# A nanobody against an Imm40 family immunity protein

The target is an Imm40 family immunity protein from uncultured Bacteroides sp.

Target sequence: MDKLDRVDEIMLRNGISLTKEGLGAWGHNRINSLIAIAKLYNLKVPILGGDVCIMDDKGKFHLTYDNWYCNRNIDESSNDYAQRSCLAAESYIRKYHIEDKQGTILFILVLDIPHRTDFYKDYYNNY

Starting nanobody, numbered sequentially along its chain: QVQLVESGGGLVQPGGSLRLSCAASGFTFTNYSMNWYRQVPGQGLEWVTSIGGSGNTNYADSVKGRFTVSRDNPKSTVSLQMNSLKPEDTGVYYCMALRSFLIPDDHWGQGTQVTVSS

All structures and binding changes here come from computational prediction, and none is measured.

## Across the three binding loops

When p.Phe101Tyr and p.Asp106Ser are applied in CDR3, predicted binding stays about the same. The binder's Phe101 lies against target Leu48, Gly49, Gly50, Trp68, Tyr69 and Val110. Tyrosine trades that patch for target Asn67 but keeps a backbone hydrogen bond to target Asp51. Position 106 makes no lasting contact either way. The starting sequence remains the working design.

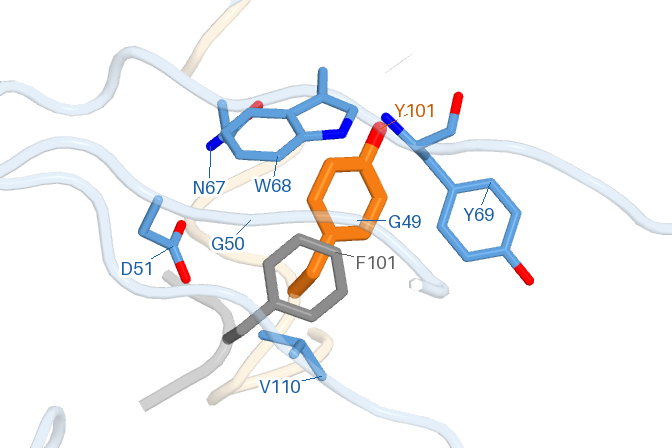
Close-up of p.Phe101Tyr, with the old side chain gray, the new one orange and target residues, including Asp51 and Asn67, blue. Only one of the repeated predictions is pictured each time, with dashes for its possible hydrogen bonds; some don't hold up in repeat predictions, and the text doesn't count them.

Under p.Asn31Gln, p.Ser54Asn, p.Met96Trp and p.Arg99Val, predicted affinity drops sharply. The original residues touch target Tyr65, Asp66, Asn67, Tyr69 and Ile98. The variant cannot be placed reliably, so contacts cannot identify the cause.

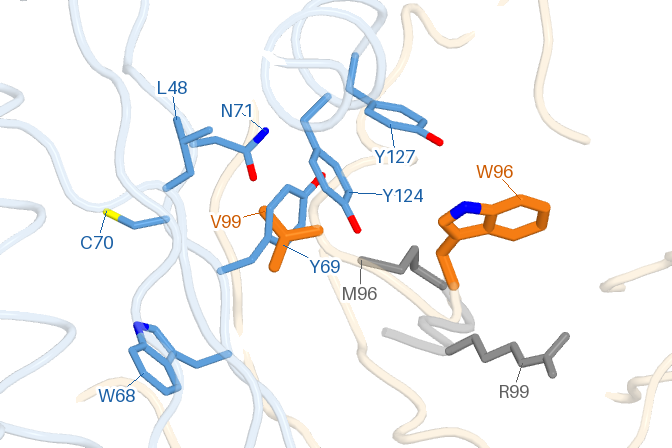
p.Arg99Val and p.Met96Trp, laid onto the earlier pose, with target Trp68, Tyr69 and Tyr127.

With p.Ser33Gly, p.Asn58Arg, p.Pro104Met and p.Asp106Tyr, modelled affinity is roughly retained, and the working design stands. Binder position 33 swaps a hydrogen bond to target Asn67 for a backbone bond with Tyr65, and binder Arg58 reaches target Tyr92. Binder Asn56 loses its bond to target His97, so gains and losses may cancel.

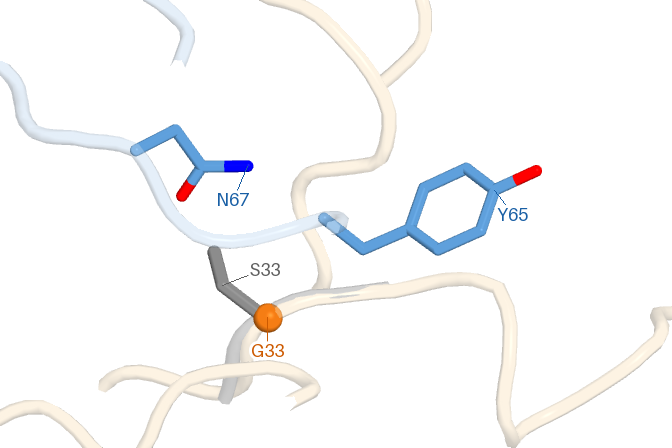
p.Ser33Gly with target Tyr65 and Asn67.

For p.Asn31Ser, p.Ser54Glu, p.Asn56Ser and p.Pro104Gly, the predicted direction of binding is downward. Binder Glu54 gains a salt bridge to target Lys101 but gives up serine's hydrogen bond to Asp66. The binder's shorter Ser56 only grazes target Tyr96 and His97, which asparagine engages. These losses may outweigh the new charge pair.

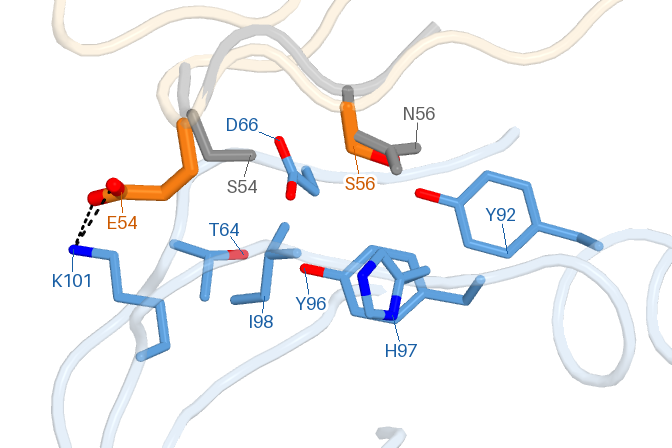
p.Ser54Glu and p.Asn56Ser with target Asp66, Tyr96, His97 and Lys101.

The combination p.Tyr32Asp, p.Ser54Tyr, p.Arg99His and p.Phe101Arg signals a large predicted affinity loss. No dependable pose emerges. Putting a charge on the largely nonpolar patch beneath binder Phe101 could be costly, but any of the substitutions may contribute.

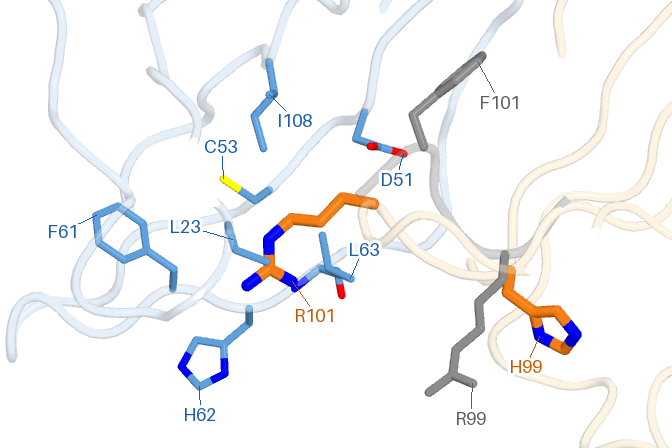
p.Phe101Arg and p.Arg99His, laid onto the earlier pose, with target Asp51, Leu63 and Ile108.

## CDR3 and the target's C-terminal tyrosines

When p.Asp106Ser is applied alone, binding is predicted to strengthen, and this variant becomes the working design. Where aspartate finds no stable partner, serine hydrogen-bonds to the backbone of target Tyr123 and rests against Tyr124. A small neutral group probably suits this aromatic surface better than a carboxylate. In hindsight, p.Phe101Tyr appears to cancel this benefit in the first variant.

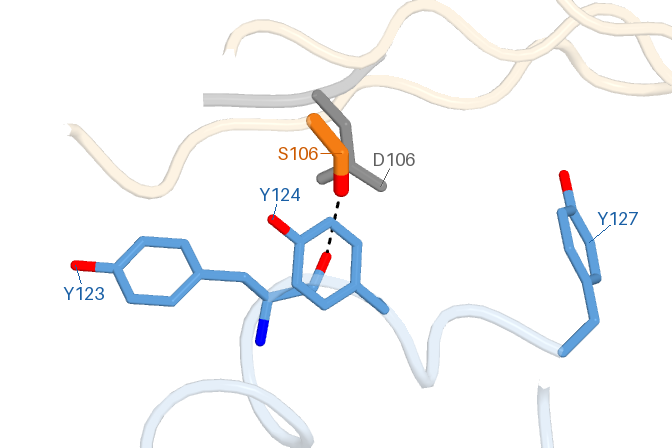
p.Asp106Ser with target Tyr123, Tyr124 and Tyr127.

Under p.Leu102Arg, computed affinity moves downward. Leucine touches target Ile108 and bonds through its backbone to Asp51. Arginine gives up both for a salt bridge with target Asp122 and contact with Tyr124, apparently a poor exchange.

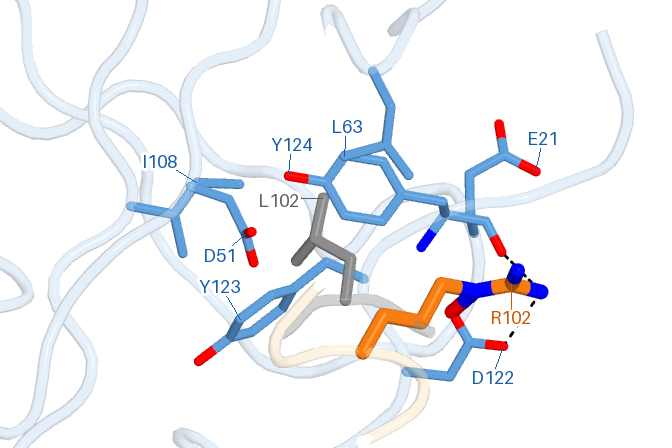
p.Leu102Arg with target Asp51, Ile108, Asp122 and Tyr124.

With p.Pro104Asp, expected affinity is diminished relative to the working design. Proline now sits against target Tyr120 and Tyr123, whereas aspartate holds on to nothing, and binder Leu102 also leaves target Ile108. Losing the rigid ring may loosen the loop.

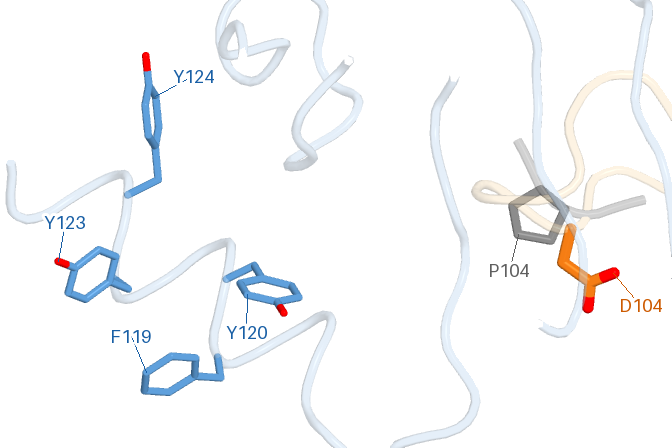
p.Pro104Asp with target Tyr120 and Tyr123.

## CDR1 and CDR2 around target Tyr65 and Tyr96

For p.Gly52Ser, predicted binding heads steeply downward. The glycine only brushes target Tyr65 and Asp66, and the variant has no trustworthy pose. This position may lack room for a side chain, or need glycine's flexibility to align the hydrogen bonds of binder Gly53 and Ser54.

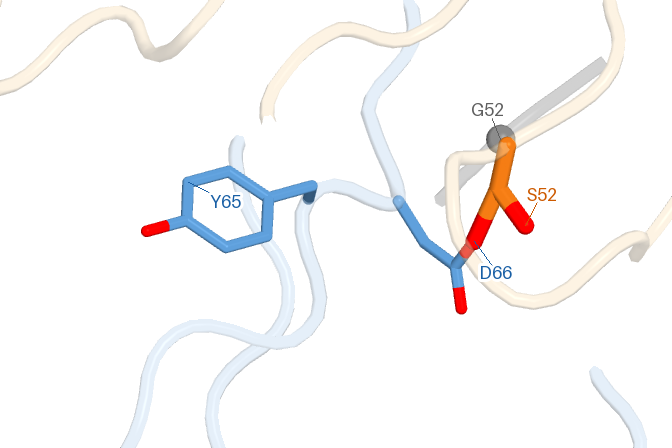
p.Gly52Ser with target Tyr65 and Asp66.

The substitution p.Tyr32Met registers as a predicted affinity loss. Both side chains merely skim target Tyr65, so the contacts do not explain the result.

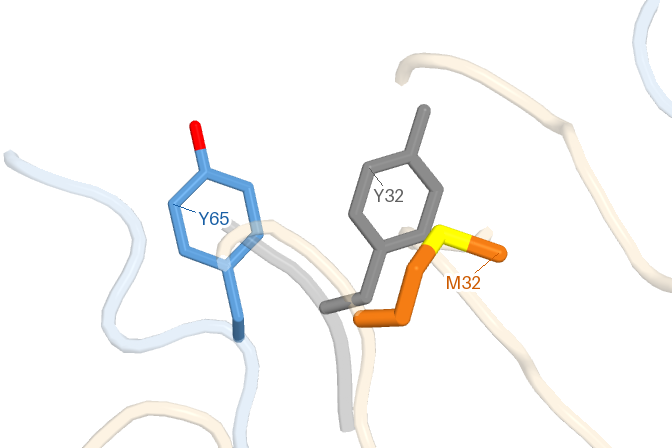
p.Tyr32Met with target Tyr65.

When p.Asn31Leu and p.Asn56Ser are applied, binding is expected to weaken. Binder position 31 still meets target Tyr65, but serine at 56 again forfeits packing against target Tyr96 and the bond to His97. The repetition casts suspicion on p.Asn56Ser, although neither variant isolates it.

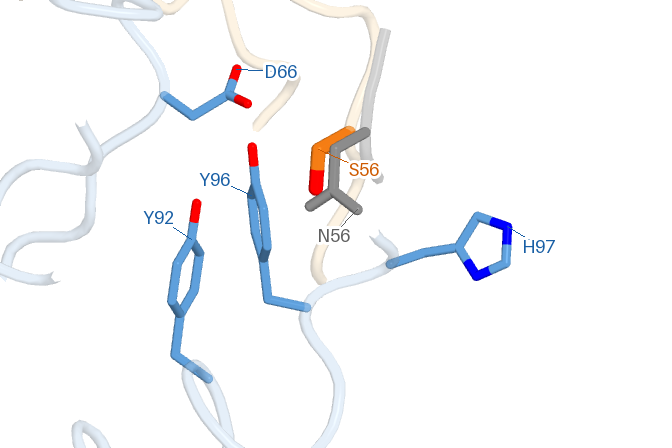
p.Asn56Ser with target Tyr96 and His97.

Under p.Asn56Tyr and p.Ser106Leu, predicted affinity moves upward, and both enter the working design. Binder Tyr56 also lacks the bond to target His97, but spreads across Tyr92, Lys95 and Tyr96, suggesting that broad ring packing can replace it. In CDR3, Leu106 keeps contact with target Tyr124 while losing the bond to Tyr123. The credit cannot be divided between them.

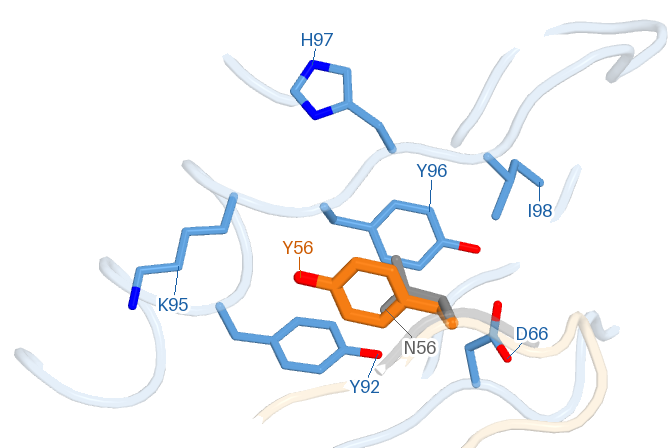
p.Asn56Tyr with target Tyr92, Lys95 and Tyr96.

## The CDR3 tip and the target's strands

With p.Phe101Pro, p.Leu102Tyr, p.Ile103Arg and p.Pro104Arg, modelled affinity improves, and all four are carried forward. Binder Pro101 loses the backbone bond to target Asp51 but still covers Leu48, Gly49, Gly50 and Val110. Binder Tyr102 leaves target Asp51 and Ile108 to lie against Val110, Tyr120 and Tyr124 and hydrogen-bond to Asp118.

Binder position 103 exchanges target Leu63 for a salt bridge with Asp118. Position 104 moves from target Tyr123 and Tyr124 to pair with Asp112 and hydrogen-bond to Tyr69 and Asn71. The loop seems to resettle as a unit, matching acidic residues while keeping the nonpolar patch covered.

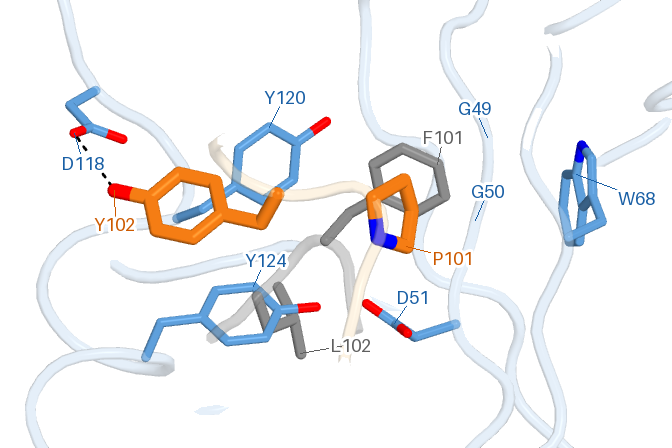
p.Phe101Pro and p.Leu102Tyr, with the old binder laid onto the new pose, near target Gly49, Gly50, Asp118 and Tyr120.

For p.Asn31Tyr and p.Ser100Ile, the computed change in binding is downward. Binder position 31 stays on target Tyr65. Isoleucine reaches target Tyr124 and Tyr127 but cannot supply serine's hydrogen bond to Asp51, and binder Pro101 slips off target Leu48 and Val110. The added bulk may displace the tip.

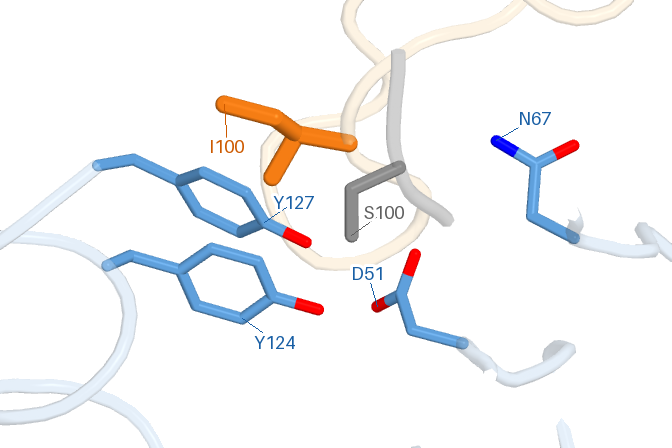
p.Ser100Ile with target Asp51, Tyr124 and Tyr127.

The pair p.Ser33Leu and p.Tyr102Trp brings a large predicted affinity loss. Leucine touches target Asn67 without serine's hydrogen bond, and tryptophan loses tyrosine's hold on target Asp118 and Tyr120. Binder Leu98 also releases target Asn67 and Trp68. Each substitution removes a bonding hydroxyl, so either could be responsible.

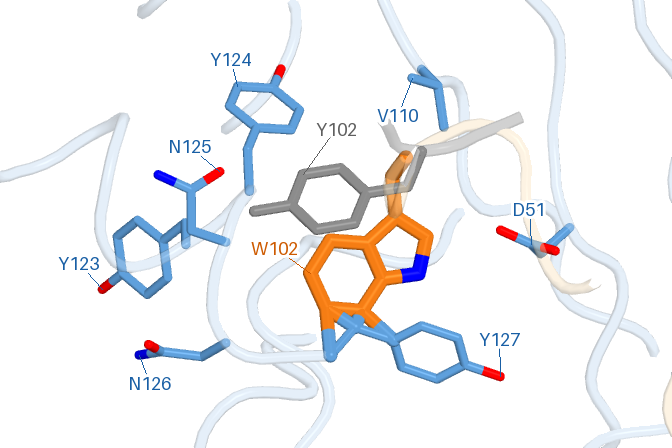
p.Tyr102Trp with target Val110, Tyr124 and Tyr127.

## The whole interface

The best design carries p.Asn56Tyr, p.Phe101Pro, p.Leu102Tyr, p.Ile103Arg, p.Pro104Arg and p.Asp106Leu. It has a confidently modelled interface and is predicted to bind far better than the start.

Final sequence: QVQLVESGGGLVQPGGSLRLSCAASGFTFTNYSMNWYRQVPGQGLEWVTSIGGSGYTNYADSVKGRFTVSRDNPKSTVSLQMNSLKPEDTGVYYCMALRSPYRRDLHWGQGTQVTVSS

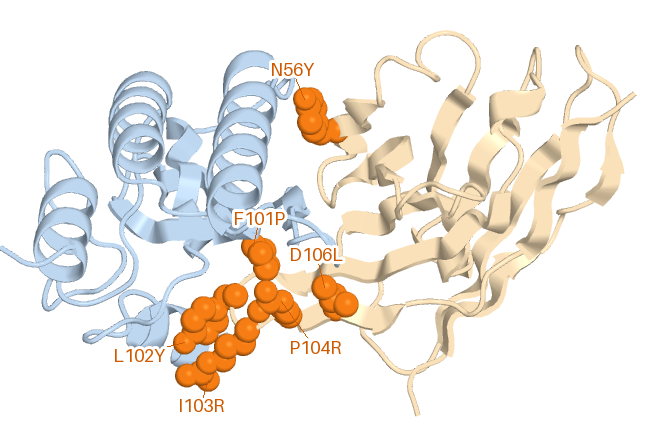
The final complex, with the target pale blue, the binder pale orange and side chains that differ from the start as orange spheres.

The predictions favor a binder that hydrogen-bonds along target Tyr65, Asp66 and Asn67, using small residues (Ser33, Gly53 and Ser54) and the backbone of its residues 98 and 99. They favor glycine at binder position 52, an aromatic ring at 56 against target Tyr92 and Tyr96, and serine at 100 facing target Asp51.

In CDR3, the preferred set is nonpolar Pro101 over target Leu48 to Gly50, with Tyr102, Arg103 and Arg104 engaging target Asp118 and Asp112. These four are supported only as a group. Position 106 fares better with neutral serine or, alongside Tyr56, leucine.

Single substitutions argue against serine at binder position 52, methionine at 32 and, in the earlier loop, arginine at 102 or aspartate at 104. Combined variants caution, less firmly, against shortening residue 56 or enlarging residues 33 and 100. A new salt bridge is not enough in itself, and its predicted value seems to depend on the packing and hydrogen bonds that accompany it.